# Design review: a minibinder for DprA-like DNA processing chain A

The target was DprA-like DNA processing chain A, or possibly one domain of it. Its modelled binding site was mostly helical, with tryptophans and other nonpolar side chains among charged and polar ones.

Target sequence: MRRVLITGSRVWKDRSLVWHALGIELQRSPNGLTVVHGACPYGGADDIADRWAWGMRQEGHNVVPEPHRADWESYGKAAGPIRNQLMVDLGADVCLAFPLGVSRGTRHCMAAAEKAGIPVINFGDRS

Starting binder, a helical miniprotein of 78 residues: MLSEDEFWELFAYVFTQFKRKAGLDPEELKKVEEEVFEKVDKLRKKGYSRKELKKLSYKYLLEAFAREVKEHKEREGL

Structure prediction before any mutation:
């Protein structure tokens, strides 16, 4: 089962780019696709990817959303980075990144993925 | 009536079925997605069924992609 790690801005709005990137990964996934994401409660790339995964499942594709909520109650301001590192430690075949501007949380996840040897494709740093 | 969230999930599925977006750039993809989503969402608000919205999403996406591919080729001199 192929694992795709999604990381991106909570204000990412371009659904078509996220859907296009995930569609390519689905074509590469004959045994199914797991969509790993940070379950941001404010929307953005995580929400777009999650809803895409549910849309695929409803139509019979073997696509599994794997949300990882940050535990703000336990870790406060450190919850995001801890959750990002956990997702990377669980492993992924590729990381699809959707940063906007500074995007500190997204860039933290990208750096963690790179250190773990996970290929990172950056869809957000366009001129 | 299909909810906005249920329609979003359906539209994401239909959009994904266009396996080759014929070399369109991200702005052209965004244009097609936004145009067709808004058009079909108006029909959702009028009470069209999931089956009808799926068929219309497919039809309008096909038409919009064909138009954008033609316009893209004209800009590139192809």
């Amino acid at each position: 089962m192929r694992r795709v790690l999604i990381t991106g801005s909570r204000v990412w709005k371009d659904r078509s780019l996220v859907w296009h990137a995930l569609g390519i990964e689905l074509q590469r996934s004959p045994n199914g696709l797991t969509v790993v994401h940070g379950a941001c409660p404010y929307g953005g790339a995580d929400d777009i990817a999650d809803r895409w995964a549910w849309g695929m499942r409803q139509e019979g594709h073997n696509v599994v959303p794997e949300p990882h909520r940050a535990d703000w109650e336990s870790y406060g301001k450190a919850a995001g980075p801890i959750r990002n590192q956990l997702m990377v430690d669980l492993g992924a075949d590729v990381c699809l990144a959707f940063p906007l501007g500074v995007s500190r949380g997204t860039r933290h996840c990208m750096a963690a993925a790179e250190k773990a040897g996970i290929p990172v494709i950056n869809f957000g740093d366009r001129s | 009536m299909l909810s906005e969230d249920e329609f979003w999930e359906l539209f994401a599925y239909v959009f994904t079925q266009f396996k080759r977006k014929a070399g369109l750039d991200p702005e052209e993809l965004k244009k097609v997605e936004e145009e067709v989503f808004e058009k079909v969402d108006k029909l959702r608000k009028k009470g069209y069924s999931r089956k009808e919205l799926k068929k219309l999403s497919y039809k309008y996406l096909l038409e919009a992609f064909a138009r954008e591919v033609k316009e893209h080729k004209e800009r590139e001199g192809l």

The site comprised two stretches of the target, Asp14 to Gln27 and Asp47 to His61. All structures and binding changes described here were computed, not measured. Each design carried one binder mutation and was compared with its parent, the best design up to that point. The parent changed only where stated.

## 1. Trp8Glu

Trp8, in the binder's first helix, lay against target Arg15, Trp19, Ile48 and Arg51. With Trp8Glu, the predicted association with the target deteriorated sharply. The binder could no longer be placed reliably. Although glutamate could in principle pair with either arginine, it probably could not replace the broad packing surface of the indole ring.

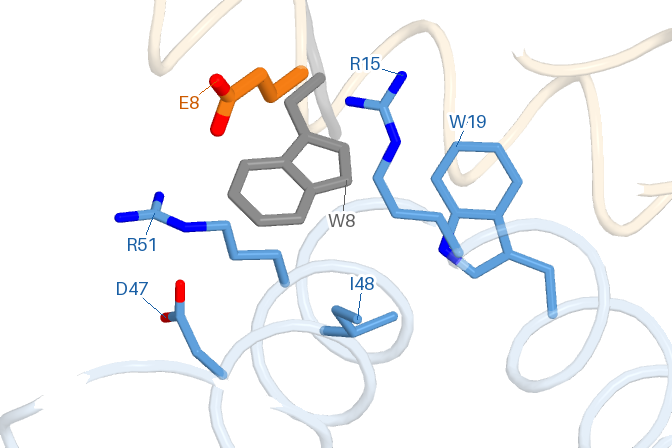
Trp8Glu overlaid on the parent's pose, with the old side chain in gray, the new one in orange, and target Arg15, Trp19, Ile48 and Arg51 in blue. Each close-up shows one of several predicted models, with close polar atoms joined by dashes; the description keeps to bonds found in a majority of the models.

## 2. Trp8Asp

Trp8Asp put a shorter acid in place of the same ring, among target Arg15, Trp19, Ile48 and Arg51. Once it was introduced, the modelled interaction weakened greatly. Again no dependable binding geometry emerged. The two acids together suggested that this position needed bulk and nonpolar surface more than a complementary charge.

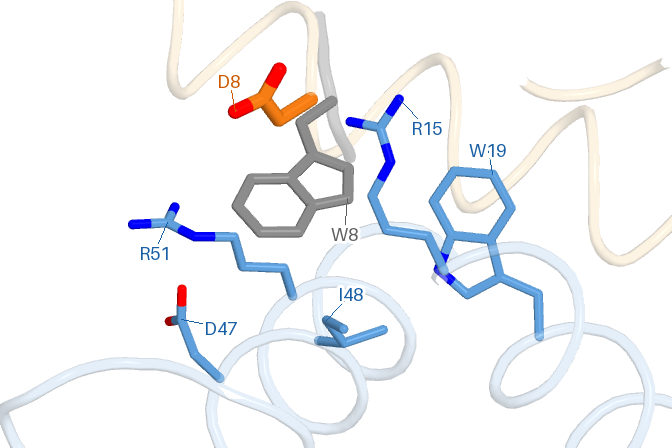
Trp8Asp overlaid on the parent's pose, near target Arg15, Trp19, Ile48 and Arg51.

## 3. Asp5Arg

Asp5Arg reversed the charge of a first-helix residue that rested on target Arg51 and formed a salt bridge with it. The consequence was much stronger predicted binding, and this design became the parent.

Arg5 formed salt bridges with target Asp47 and Asp50 and still lay against Arg51 despite their like charges. Binder Glu9 gained contact with target Trp54 and Gly55, while binder Trp8 lost contact with target Trp19. Complementing the two aspartates probably outweighed repulsion from the arginine.

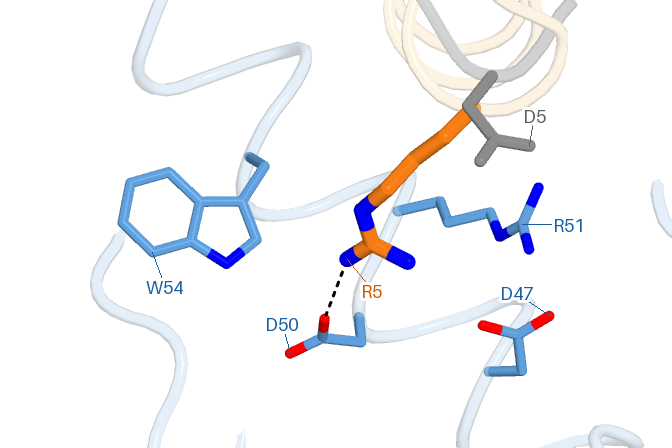
Asp5Arg beside target Asp47, Asp50, Arg51 and Trp54.

## 4. Lys31Glu

Lys31, in the binder's second helix, had no persistent contact with the target. With Lys31Glu, the computed association deteriorated. The glutamate found no regular partner on the target either, so the contacts did not explain the loss.

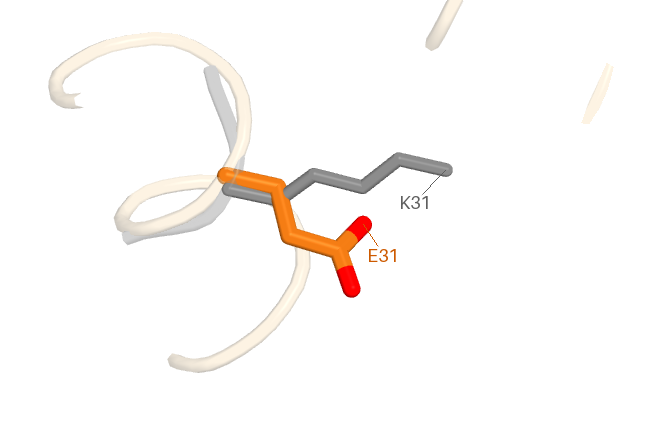
Lys31Glu, with no target residue near enough to show.

## 5. Arg5Leu

Arg5Leu replaced the arginine that bridged to target Asp47 and Asp50 and leaned on Arg51. Once leucine was introduced, the predicted interaction weakened severely. The binder's placement became uncertain. A shorter, uncharged side chain was presumably a poor match for this highly charged patch.

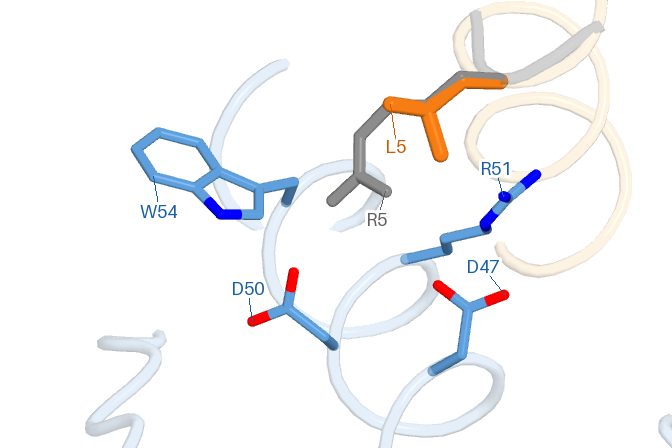
Arg5Leu overlaid on the parent's pose, near target Asp47, Asp50, Arg51 and Trp54.

## 6. Arg20Val

Arg20Val exchanged a long, charged first-helix residue, which made no lasting target contact, for a small nonpolar one. The result was stronger predicted binding, and Val20 joined Arg5 in the parent. Valine made no lasting target contact in this design either, which left the gain without a clear structural explanation.

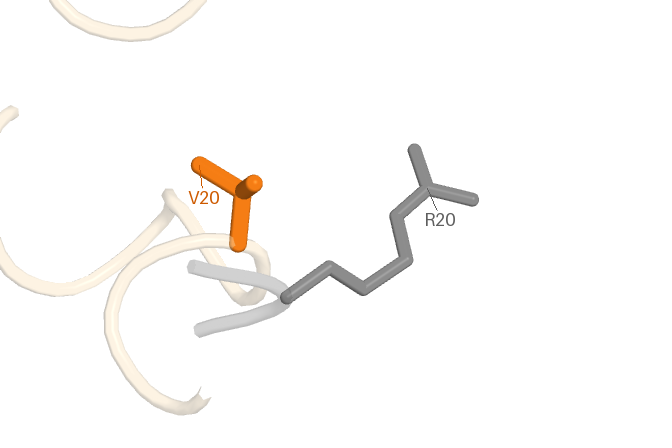
Arg20Val, with no target residue within drawing range.

## 7. Leu78Gln

Leu78, in the loop that ended the binder, did not consistently touch the target. With Leu78Gln, the modelled association seemed to hold. Glutamine also stayed free of the target, which probably explained the tolerance. The mutation was not kept.

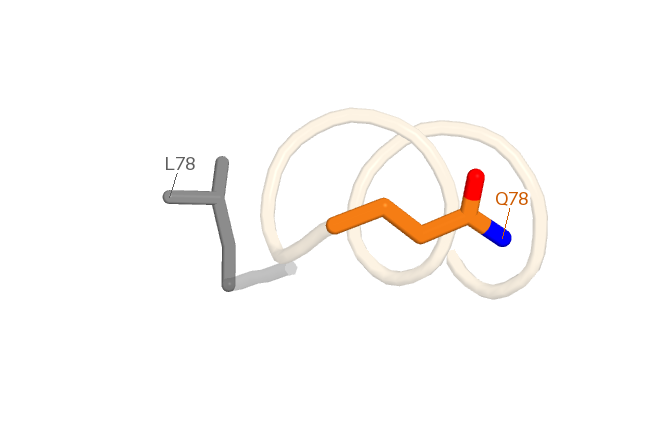
Leu78Gln, with the parent overlaid on the new pose and no target residue close enough to show.

## 8. Thr16Tyr

Thr16, in the binder's first helix, hydrogen-bonded to target Trp52 and touched Met56. Once Thr16Tyr was introduced, the computed interaction weakened greatly.

Tyrosine reached target Gly23, Leu26, Gln27, Met56 and His61, but the bond to Trp52 was gone, as was a contact between binder Lys21 and target His20. The wider contact apparently did not make up for the loss of a compact, hydrogen-bonded fit.

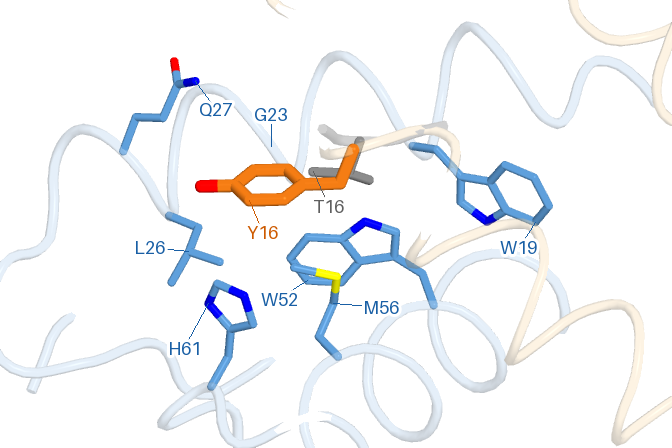
Thr16Tyr among target Gly23, Leu26, Gln27, Trp52, Met56 and His61.

## 9. Glu34Asp

Glu34Asp shortened a second-helix acid that only grazed target Arg15. The predicted consequence was preserved binding, and the parent kept Glu34. Aspartate formed a salt bridge with Arg15, while binder Phe11 lost its contact with target Trp19. The gain and the loss may have offset each other.

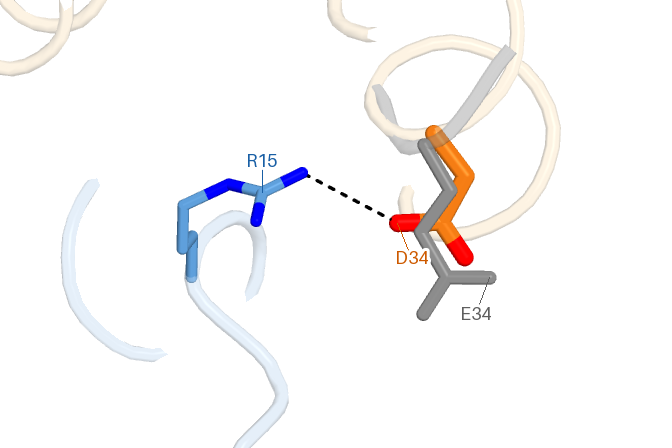
Glu34Asp beside target Arg15.

## 10. Ala12Phe

Ala12, in the binder's first helix, sat against target Trp19 and Trp52. With Ala12Phe, the predicted association deteriorated drastically. No trustworthy arrangement of the complex was obtained. The two tryptophans probably left room for a methyl group but not for an added phenyl ring.

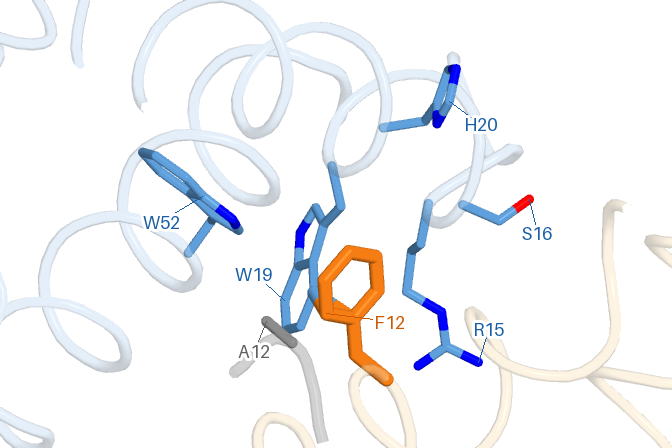
Ala12Phe near target Arg15, Ser16, Trp19, His20 and Trp52.

## 11. Leu29Glu

Leu29, in the binder's second helix, rested against target His20. Once Leu29Glu was introduced, the modelled interaction persisted essentially unaltered, and the parent kept leucine.

Glutamate hydrogen-bonded to His20. Binder Lys21 lost contact with that histidine, and binder Lys30 lost its backbone hydrogen bond to target Ser16. The new polar contact may have roughly balanced these losses.

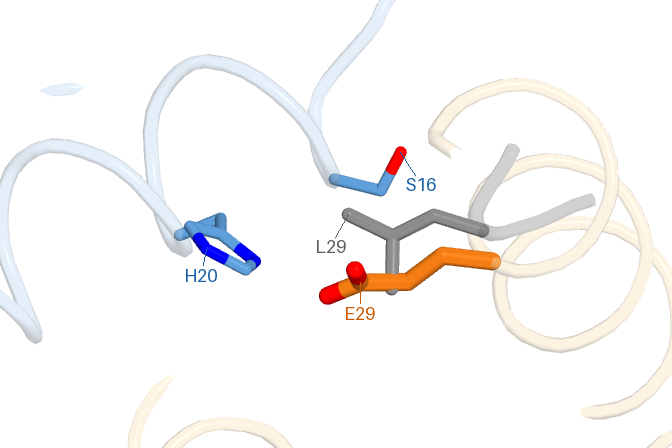
Leu29Glu beside target Ser16 and His20.

## 12. Arg5Lys

Arg5Lys kept the positive charge of the residue that paired with target Asp47 and Asp50 and lay along Arg51. The outcome was little change in predicted binding, so Arg5 stayed.

Lysine remained against the like-charged Arg51 but formed neither aspartate bridge, while binder Glu9 gained a salt bridge to Arg51. That bridge may have compensated, or a positive charge near the aspartates may have sufficed without direct pairing.

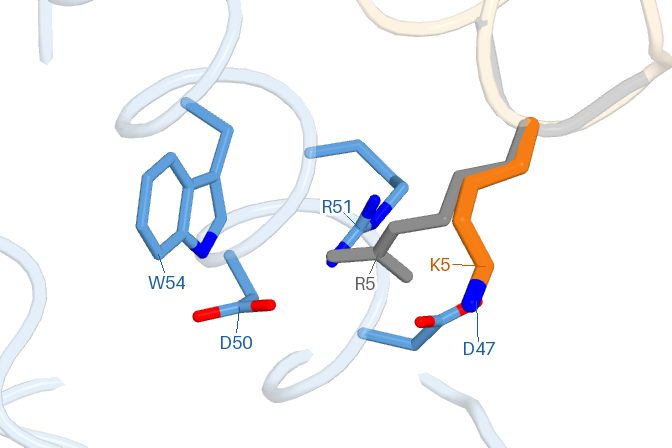
Arg5Lys beside target Asp47, Asp50, Arg51 and Trp54.

## 13. Lys21Phe

Lys21, in the binder's first helix, touched target His20 in the parent. With Lys21Phe, the computed association appeared to hold, and the mutation was not carried forward. Phenylalanine had no stable target contact, while binder Lys19 settled against target Gln27. The contact from position 21 therefore seemed dispensable.

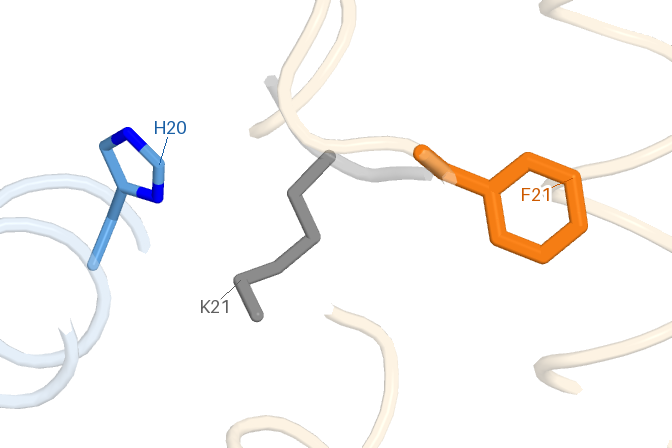
Lys21Phe near target His20.

## 14. Tyr13Arg

Tyr13, in the binder's first helix, lay across target Met56, Glu59 and His61. Once Tyr13Arg was introduced, the predicted interaction weakened dramatically. The binder had no reliable position on the target. Arginine might have paired with Glu59, but the aromatic ring's fit against methionine and histidine probably mattered more.

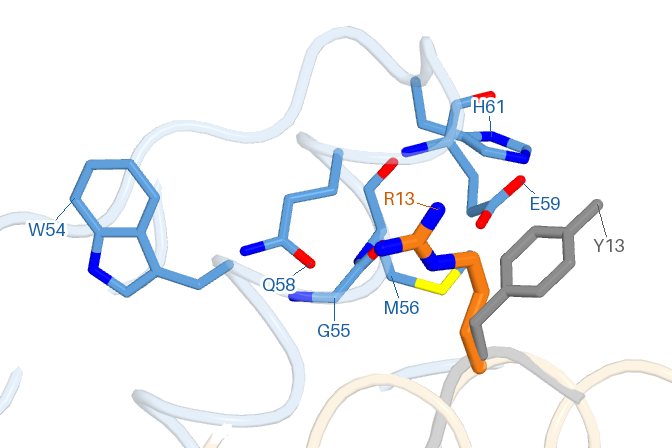
Tyr13Arg overlaid on the parent's pose, near target Met56, Gln58, Glu59 and His61.

## 15. Glu33Tyr

Glu33Tyr replaced a second-helix acid that contacted target Arg15, Ser16 and Trp19 and formed a salt bridge with Arg15. The consequence was much weaker modelled binding.

Tyrosine touched the same residues but offered Arg15 a hydrogen bond in place of the bridge. Binder Trp8 and Pro26 gained contacts with target Trp19 and Leu17, respectively. However, binder Arg5 lost its bridge to target Asp50, Glu9 its contact with target Trp54, and Lys30 its backbone bond to target Ser16. Removing the charge and adding a ring probably shifted the binder into a poorer fit.

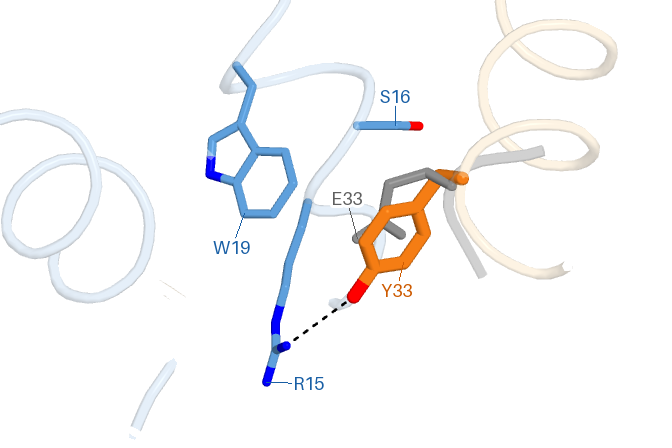
Glu33Tyr beside target Arg15, Ser16 and Trp19.

## 16. Arg5Glu

Arg5Glu returned an acid to the position where arginine engaged target Asp47, Asp50 and Arg51. With this mutation, the predicted association deteriorated.

Glutamate lay against Arg51 and formed a salt bridge with it, and binder Glu9 also gained a bridge to Arg51. Binder Trp8 and Lys19 picked up contacts with target Trp19 and Gln27, respectively. These additions apparently did not offset the loss of positive charge near the aspartates, in line with the earlier comparison of Asp5 and Arg5.

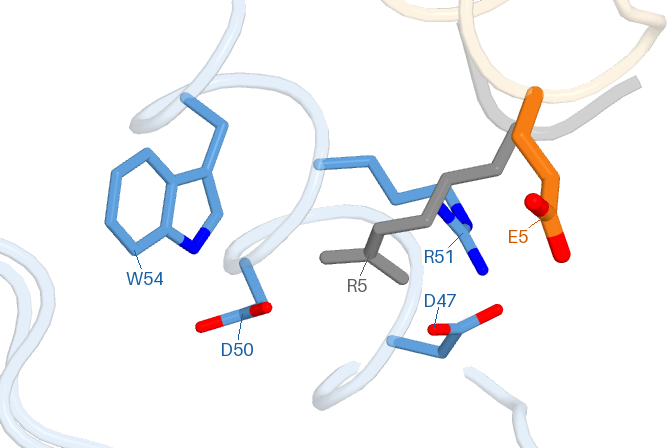
Arg5Glu beside target Asp47, Asp50, Arg51 and Trp54.

## 17. Lys19Ser

Lys19, in the binder's first helix, only brushed target Gln27. Once Lys19Ser was introduced, the computed interaction strengthened, and this design became the parent.

Serine sat against target His20 and made hydrogen bonds to it, including one involving the backbone, while binder Lys21 lost contact with that histidine. Binder Val20 now nestled against target Gly23, Ile24 and Gln27. The smaller side chain probably let this end of the helix lie closer to the target.

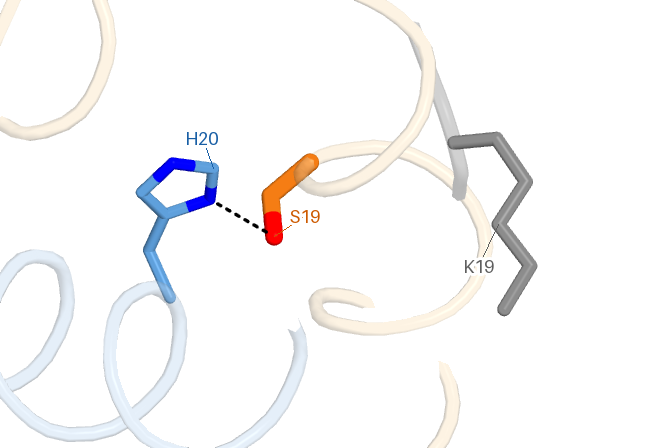
Lys19Ser beside target His20, with the parent overlaid on the new pose.

## 18. Glu9His

Glu9His changed a first-helix residue that contacted target Arg51, Trp54 and Gly55 and hydrogen-bonded to Gln58. The predicted result was preserved binding, and Glu9 was retained.

Histidine kept those interactions and added packing against Gln58. Binder Trp8 regained target Trp19, but binder Arg5 lost both aspartate bridges and Ala12 lost contact with target Trp52. Histidine seemed an adequate local substitute, with the wider changes perhaps cancelling out.

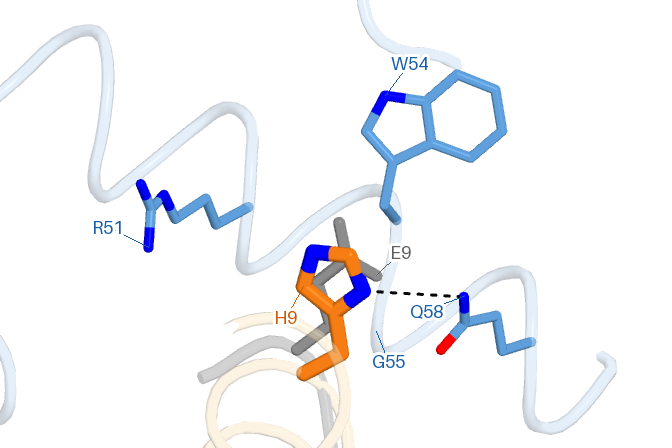
Glu9His beside target Arg51, Trp54, Gly55 and Gln58.

## The final design

Design 17 was the best overall. It combined Asp5Arg, Arg20Val and Lys19Ser, its predicted binding was far better than that of the starting binder, and its interface was modelled with confidence.

Final sequence: MLSEREFWELFAYVFTQFSVKAGLDPEELKKVEEEVFEKVDKLRKKGYSRKELKKLSYKYLLEAFAREVKEHKEREGL

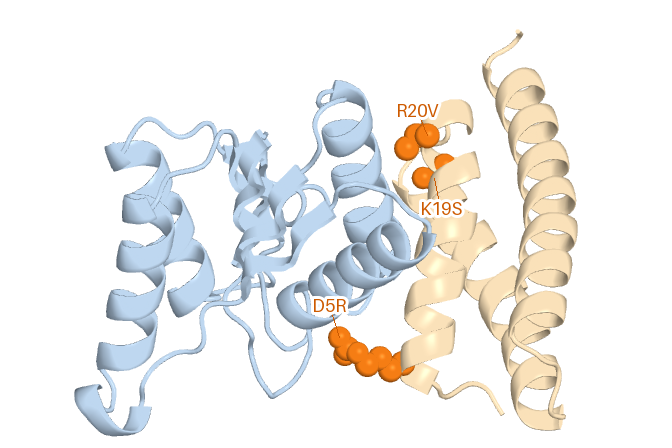
The final complex, with the target in pale blue, the binder in pale orange, and the side chains from Asp5Arg, Lys19Ser and Arg20Val as orange spheres.

## What this target wants from a binder

The predictions favored an interface carried mainly by the binder's first helix, with large and small side chains in specific places. The aromatic Trp8 covered target Arg15, Ile48 and Arg51, and Tyr13 covered target Met56, Glu59 and His61. Between them, the small Ala12 fitted against target Trp19 and Trp52, while the compact Thr16 hydrogen-bonded to Trp52. Binder Phe11 and Phe15 also touched Trp19 but were not varied.

At binder position 5, the predictions preferred arginine or lysine, near target Asp47 and Asp50. At the other end of the helix, they preferred a small polar serine at 19, facing target His20, and a nonpolar valine at 20. In the second helix they favored the acidic Glu33, paired with target Arg15. Third-helix Arg50 and Lys54 formed salt bridges with target Glu59, though their contribution was untested. Binder positions 9, 21, 29, 34 and 78 each tolerated the one alternative tried.

The predictions argued against acids at binder position 8, arginine at 13, aromatic rings at 12, 16 or 33, and leucine or an acid at 5. Glutamate at 31 was also unfavorable, for no evident reason. Extra contacts alone were a poor guide to predicted binding, especially when they displaced an existing hydrogen bond or charge pair.